# Editing a minibinder against ferredoxin

The target is ferredoxin, or possibly one domain of it.

Target sequence: MTYVITEACAGNKDTACWEACPVDAIHPGPDDADFAAHDRLHIDPTECIDCGACEPVCPVEAIYPEDDVPEESRGSTTASREVPLPRPA

Starting minibinder: SSSKKERKKMKREMLRIMAKEIKKETKARVDIIMKRLGLSSKEERKAIIKEIFMKKFNRRKKEIDALF

Computed backbone of the complex, before any changes:
Amino acid sequence: MTYVITEACAGNKDTACWEACPVDAIHPGPDDADFAAHDRLHIDPTECIDCGACEPVCPVEAIYPEDDVPEESRGSTTASREVPLPRPA
Amino acid sequence: SSSKKERKKMKREMLRIMAKEIKKETKARVDIIMKRLGLSSKEERKAIIKEIFMKKFNRRKKEIDALF
């Protein structure tokens, strides 16, 4: 199981979740060249360790465990399976 | 009320700072452990990060939750 970022993040893009992620699974970061091109952040499900640290730090409460996403948000969160590729180191 | 909103914001900020600090400490400790044990795989690193980070983060989060 992983965490997902819902459409509630759109237009906000607070980076507290990015700062909190211990495995850096959240993209784009605020210093990434394509940060402005994305309307919200995404969690890479292959990197996520299911720790939950990103959830309580989000100011717009956009982050949920994948199995707890509100029904009204589920169509918008399918992007978690199509998350942008992680950046090369 | 506005004071309730302010408490929620304060709790969120404390958790943000705490998570950042634990993340930094965890990464430094994991690097030492990996070198000592001769480990190099990404999956081994993630497993060790998960063990160390979650234990410390969950314990401290529980303490902060009790304050609010």
């Amino acid at each position: 199981m992983t965490y997902v970022i819902t459409e509630a993040c759109a237009g906000n893009k607070d980076t507290a979740c990015w700062e909190a992620c211990p495995v850096d699974a959240i993209h784009p970061g605020p210093d990434d060249a394509d940060f402005a091109a994305h309307d919200r952040l995404h969690i890479d499900p292959t990197e996520c360790i299911d720790c939950g640290a990103c959830e309580p730090v989000c100011p717009v409460e956009a982050i949920y465990p994948e199995d707890d996403v509100p029904e009204e948000s589920r169509g918008s969160t399918t992007a978690s399976r199509e998350v942008p590729l992680p950046r090369p180191a | 009320s506005s004071s309730k909103k302010e408490r929620k914001k304060m709790k969120r900020e404390m958790l943000r700072i705490m998570a950042k600090e634990i993340k930094k400490e965890t990464k430094a400790r994991v690097d030492i452990i990996m070198k000592r044990l001769g480990l190099s795989s990404k999956e081994e690193r993630k497993a060790i990060i998960k063990e160390i980070f979650m234990k410390k983060f969950n314990r401290r989060k529980k303490e902060i939750d009790a304050l609010f």

All structures and binding outcomes here are computed by a model rather than measured.

Trial 1. The edits are R12N, L15A and K46N. Binder Arg12 lies against target Val57 and Pro59, and Leu15 against target Pro56, while Lys46 touches target Glu47 and Ile49 and hydrogen-bonds to the target's Thr46 backbone. Computed binding goes down. Asn12 bonds to the Pro56 backbone instead, Ala15 still touches Pro56, and Asn46 shifts to target Val23. The shorter side chains probably cover less surface.

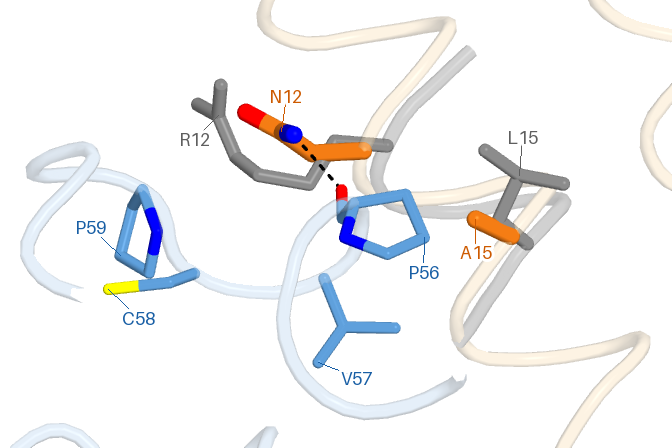
R12N and L15A near target Pro56, Val57 and Pro59, with old side chains gray, new ones orange and target residues blue. In every panel, a dashed line is a polar contact in that particular model; the text goes by what most predictions agree on, which may be fewer bonds.

Trial 2. R12Q comes with K23Y and K50I. Binder Arg12 covers target Val57 and Pro59, Lys23 pairs with target Asp24 and bonds to the Glu19 and Cys21 backbones, and Lys50 bonds to the backbone of target Ile49. The predicted loss is large. No reliable pose emerges, possibly because tyrosine cannot replace the charge facing Asp24.

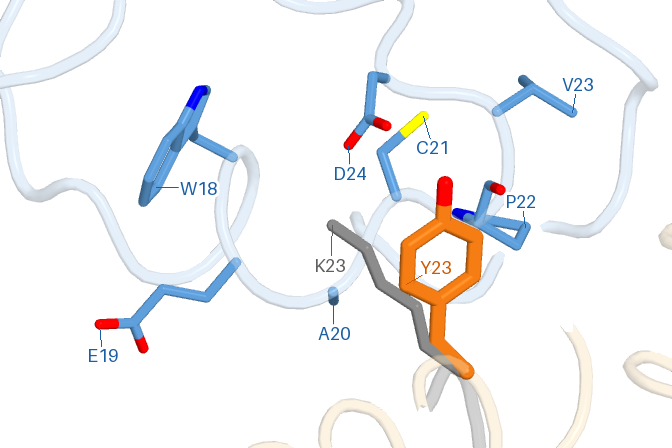
K23Y laid onto the earlier design's pose, beside target residues Trp18 through Asp24.

Trial 3. R12Y and F57P replace the binder's arginine on target Val57 and Pro59 and its phenylalanine on target Ala53. The variant ranks worse. Tyr12 keeps both neighbors and adds target Cys58, but Pro57 makes no lasting contact, and binder Met54 leaves target Cys51. Proline may distort the second helix.

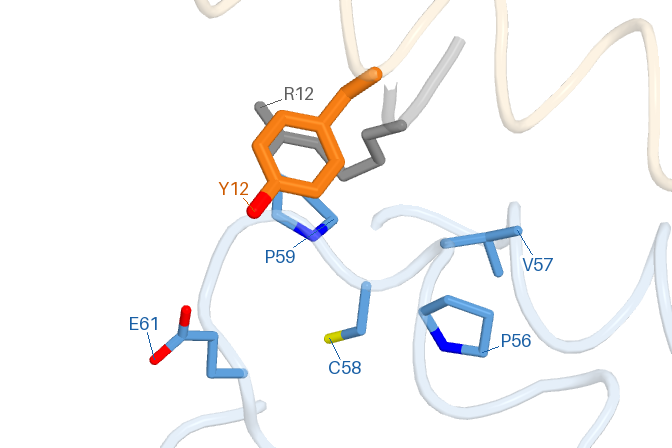
R12Y beside target Val57, Cys58 and Pro59.

Trial 4. K50E reverses the charge of a binder lysine that touches target Ile49 and bonds to its backbone. Computed binding is about the same, and the edit is not kept. Glu50 retains the packing without the hydrogen bond, suggesting that this bond matters little.

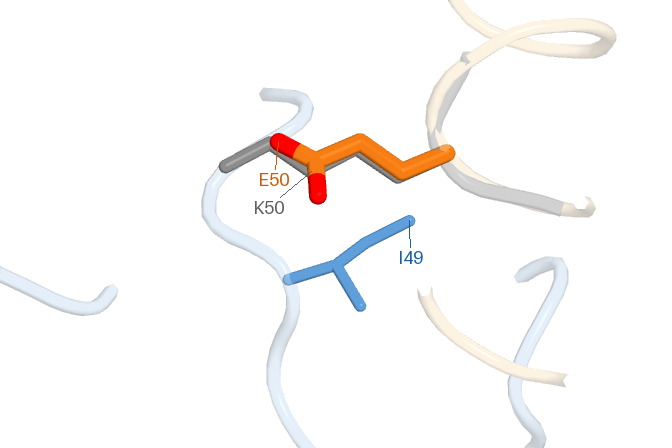
K50E next to target Ile49.

Trial 5. K23R changes the first-helix lysine that rests on target Cys21 and Pro22, pairs with Asp24 and bonds to the Glu19 and Cys21 backbones. The edit is computed to be favorable and enters the best design so far. Arg23 keeps everything except the Glu19 bond. The contacts alone do not explain the gain, though arginine's broad, charged tip may fit this loop better.

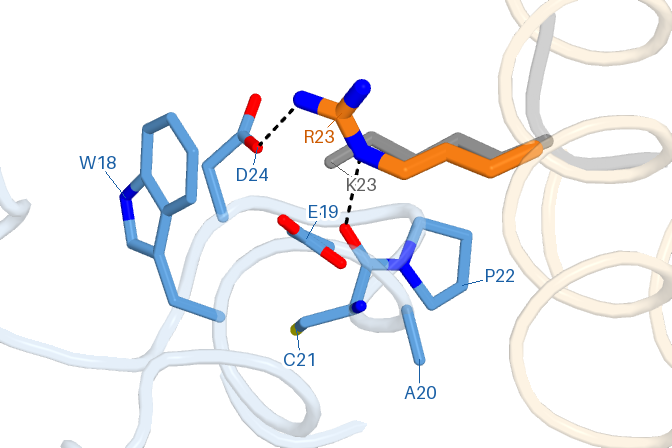
K23R with target Glu19, Cys21, Pro22 and Asp24.

Trial 6. K20L and I49K alter binder Lys20, which touches target Glu19, and binder Ile49, which sits on target Pro22 and Val23. Computed binding drops sharply. Leu20 still touches Glu19, while Lys49 bonds to the Pro22 backbone and leaves Val23. Salt bridges from binder Lys27 and Lys42 also disappear. Placing a charge on a nonpolar patch is a likely cost.

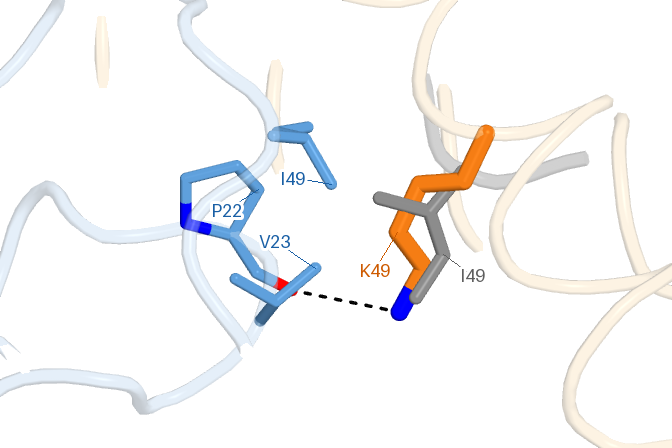
Binder edit I49K near target Pro22, Val23 and Ile49.

Trial 7. K5A trims a lysine early in the binder's first helix that has no regular partner on the target. The prediction is essentially unchanged, so Lys5 stays. Alanine finds no partner either, as expected outside the interface.

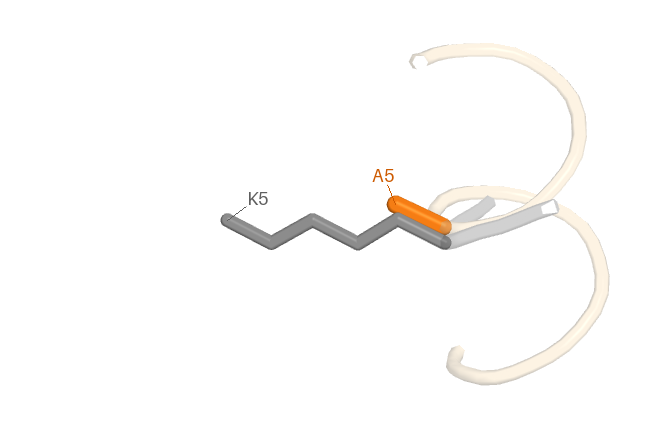
K5A, with no target residue close enough to draw.

Trial 8. L15M and R16K change binder Leu15, on target Pro56, and Arg16, which lies on target Ala16 and Val57 and pairs with Glu19. The variant ranks about level and is set aside. Both replacements preserve the packing. The Glu19 salt bridge and binder Lys61's contact with Pro56 vanish, perhaps offset by a new bridge from binder Lys46 to target Glu47.

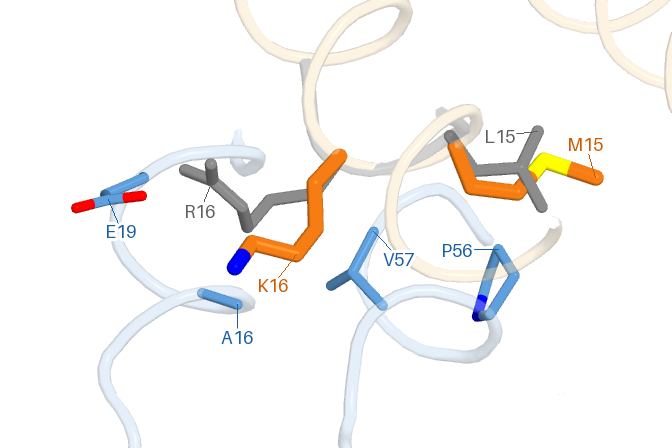
R16K and L15M with target Ala16, Glu19, Pro56 and Val57.

Trial 9. R16Y and K46I replace the binder's arginine paired with target Glu19 and its lysine at target Thr46, Glu47 and Ile49. The result is a predicted loss. Tyr16 keeps the packing and hydrogen-bonds to Glu19, while Ile46 moves to target Val23. Removing two positive charges near acidic residues is a plausible cause.

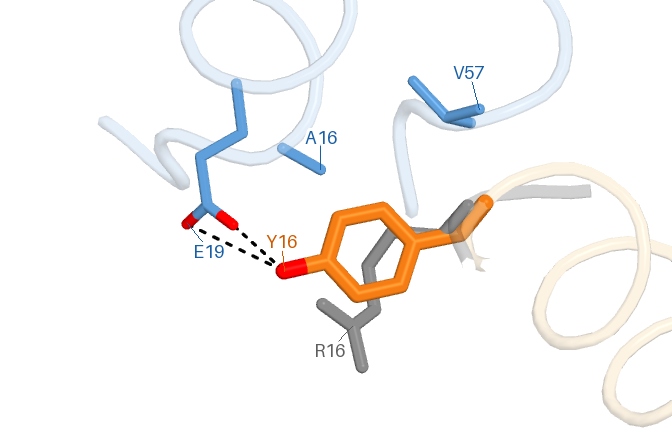
R16Y beside target Ala16, Glu19 and Val57.

Trial 10. F57Y and K61R sit late in the second helix, where binder Phe57 touches target Ala53 and Lys61 touches target Pro56. Computed binding goes up, and both edits are carried forward. Each keeps its partner, while binder Lys50 loses its hydrogen bond. These contacts offer no clear explanation, and neither edit can be credited alone.

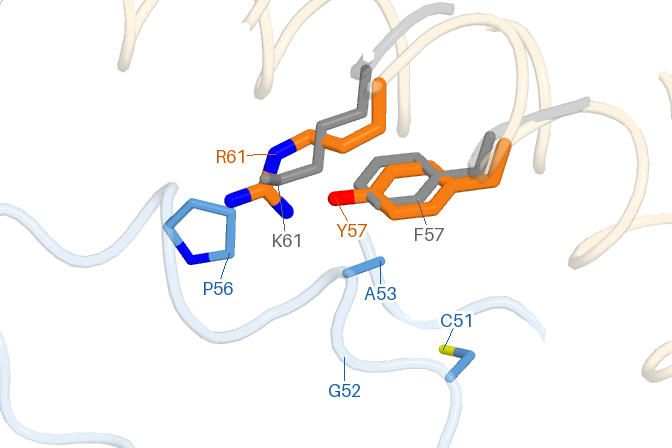
F57Y and K61R near target Ala53 and Pro56.

Trial 11. R16H and R23Y replace the binder arginines paired with target Glu19 and Asp24, respectively. The variant ranks far worse than the best design so far. It cannot be placed on the target with confidence, plausibly because the first helix has given up two charged anchors.

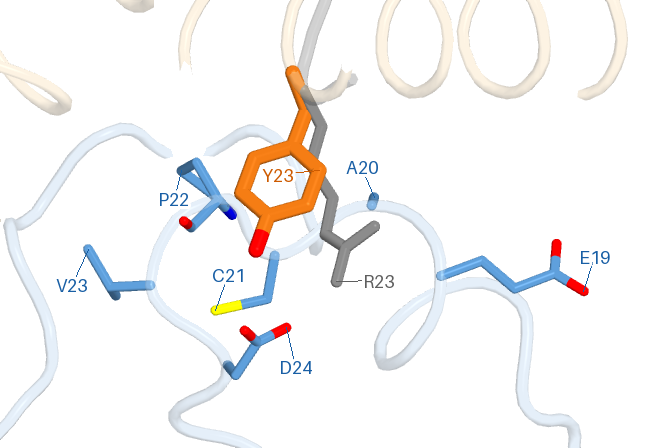
R23Y laid onto the earlier design's pose, near target Cys21, Pro22 and Asp24.

Trial 12. R23Y is combined with F53D. Binder Arg23 holds target Cys21, Pro22 and Asp24, and Phe53 spans target Pro22, Cys51 and Ala53. The pair is computed to be strongly unfavorable. Again the pose is uncertain, as in every variant carrying Tyr23. Aspartate is probably also a poor match for the nonpolar surface under Phe53.

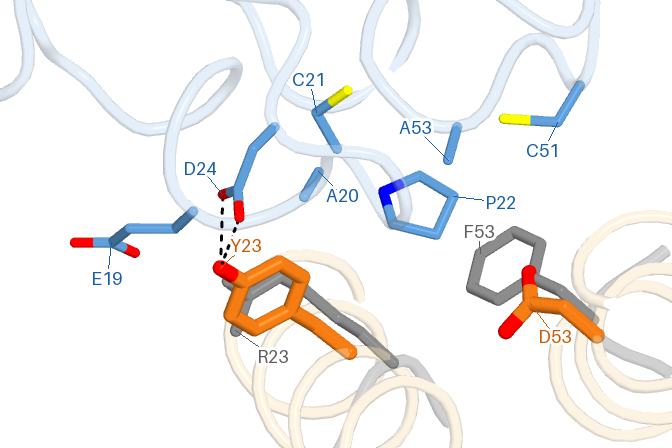
R23Y and F53D with target Pro22, Asp24, Cys51 and Ala53.

Trial 13. K46L and F53V change binder Lys46, at target Thr46, Glu47 and Ile49, and the ring covering target Pro22, Cys51 and Ala53. Computed binding falls. Leu46 moves to target Val23, Val53 trades Ala53 for target Ile49, and the binder's own Ile49 leaves Pro22. Valine may be too small to span the patch.

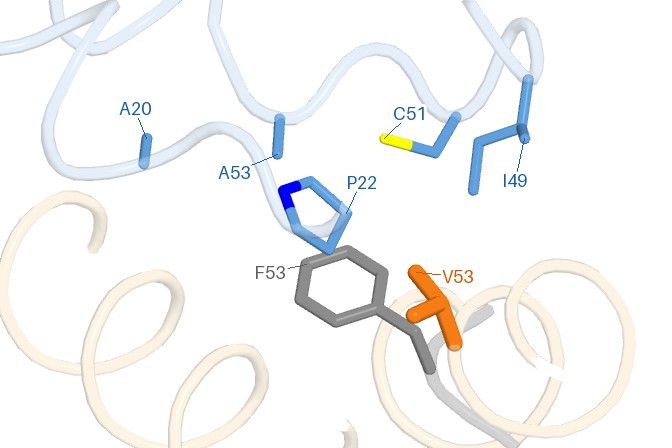
F53V among target Pro22, Ile49, Cys51 and Ala53.

Trial 14. K20G accompanies F53V. Binder Lys20 only grazes target Glu19, while Phe53 lies across target Pro22, Cys51 and Ala53. This combination ranks worse. Gly20 has no stable contact and Val53 again misses Ala53, although binder Tyr57 gains a bond to the target's Gly52 backbone. The shared valine is a suspect, but glycine could also loosen the first helix.

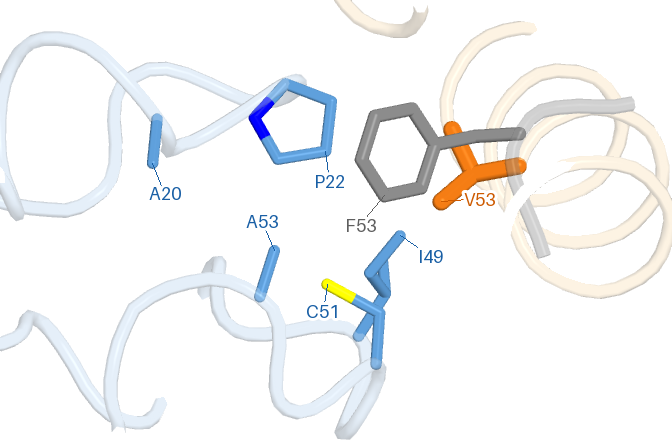
F53V near target Ala20, Pro22, Cys51 and Ala53.

Trial 15. K8Q, R12I and A19D all fall on the first helix. Binder Lys8 pairs with target Glu61, Arg12 covers target Val57 and Pro59, and Ala19 meets target Ala20. A large predicted loss follows. Gln8 loses the salt bridge, Ile12 reaches only Val57, and Asp19 stays against Ala20. All three edits make the binder less positive, which probably suits this acidic surface poorly.

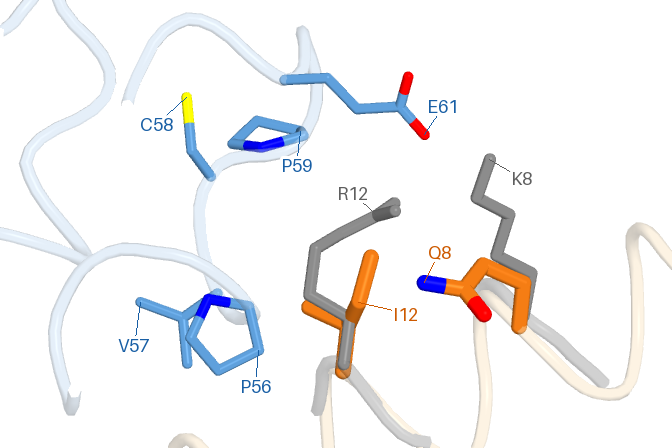
R12I and K8Q with target Val57, Pro59 and Glu61.

Trial 16. L15A, on its own, shortens the binder leucine resting on target Pro56. It is computed to be unfavorable. Ala15 still touches the proline but presumably buries less of it. That would fit the level outcome of trial 8, which had the larger methionine here.

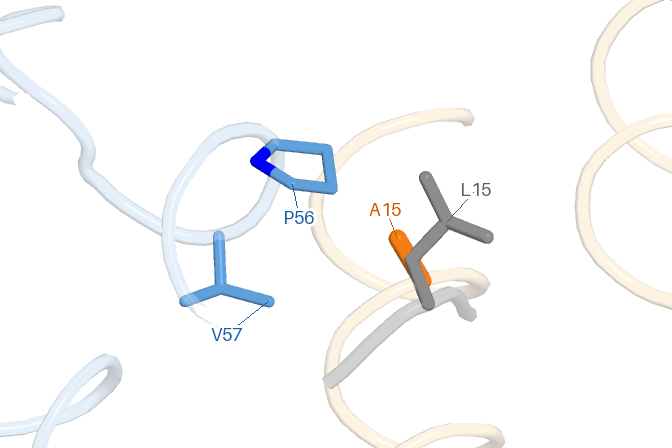
L15A beside target Pro56 and Val57.

Trial 17. K8L, K46V and Y57Q change binder Lys8, paired with target Glu61, Lys46, at target Thr46, Glu47 and Ile49, and Tyr57, on target Ala53. Computed binding goes down steeply. Leu8 loses contact, Val46 shifts to target Val23, and Gln57 remains on Ala53. The two missing charges and the missing ring could all contribute.

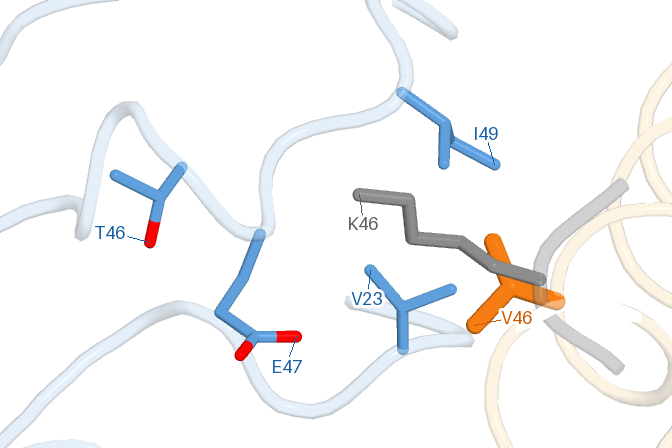
K46V near target Val23, Thr46, Glu47 and Ile49.

Trial 18. F53W and Y57W enlarge two binder rings that touch target Ala53, with Phe53 also on target Pro22 and Cys51. The variant ranks far worse. Both tryptophans keep those partners, so the contacts explain little. Binder Arg23 no longer rests on target Cys21, a hint that the added bulk disturbs the fit.

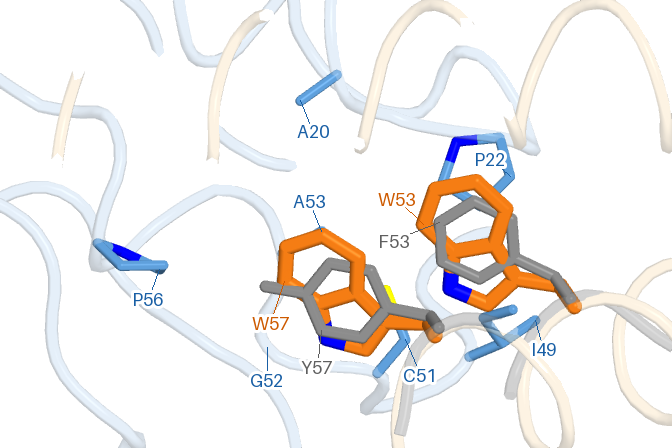
F53W and Y57W with target Pro22, Cys51 and Ala53.

Trial 19. K20I, K27R and K46R replace three binder lysines. Lys20 brushes target Glu19, Lys27 pairs with target Asp24, and Lys46 touches target Glu47 and Ile49 while bonding to the Thr46 backbone. Together they give a predicted gain and are kept. Ile20 settles against Glu19, and Arg27 holds Asp24 while adding a bond to the target's Pro22 backbone. Arg46 keeps the packing and exchanges the Thr46 bond for a salt bridge with Glu47. Arginine's reach may help, though no edit is isolated.

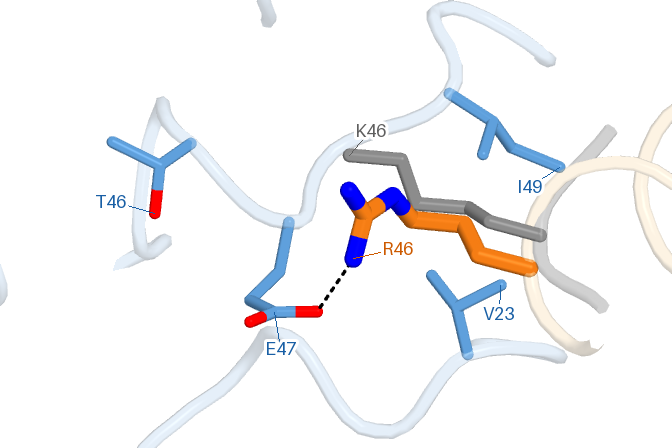
K46R beside target Thr46, Glu47 and Ile49.

The best design overall comes from trial 19 and carries K20I, K23R, K27R, K46R, F57Y and K61R. Its computed binding is far better than the starting design's, and its interface is predicted with confidence.

Final sequence: SSSKKERKKMKREMLRIMAIEIRKETRARVDIIMKRLGLSSKEERRAIIKEIFMKKYNRRRKEIDALF

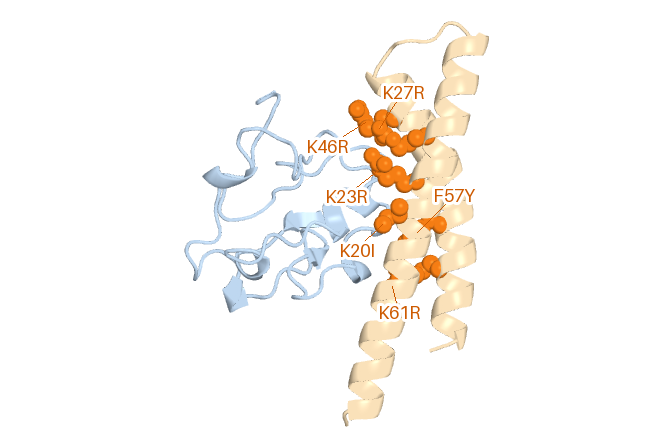
The final complex, with the target pale blue, the binder pale orange and side chains that differ from the start as orange spheres.

Against this target, the predictions favor positive side chains around a closely fitted nonpolar center. Arginine at binder position 23, facing target Asp24, has the most direct support. Arginines at binder positions 27, 46 and 61, along with Ile20 and Tyr57, are favored as parts of combined edits. Binder Lys8 and Arg16 supply further salt bridges to target Glu61 and Glu19, though lysine appears tolerable at 16.

For packing, the predictions favor binder Ile49 on target Pro22 and Val23, binder Phe53 on target Pro22, Cys51 and Ala53, and binder Tyr57 alongside it. They also favor a leucine-sized side chain at binder position 15 over target Pro56, and keeping binder Arg12 across target Val57 and Pro59.

The binder changes to avoid are alanine at 15, tyrosine at 23, charges at 19, 49 or 53, neutral residues at 8, 12 or 46, valine at 53, paired tryptophans at 53 and 57, and proline or glycine within the helices. Only the first of these is tested alone, so the rest are inferences from predicted losses shared with other edits.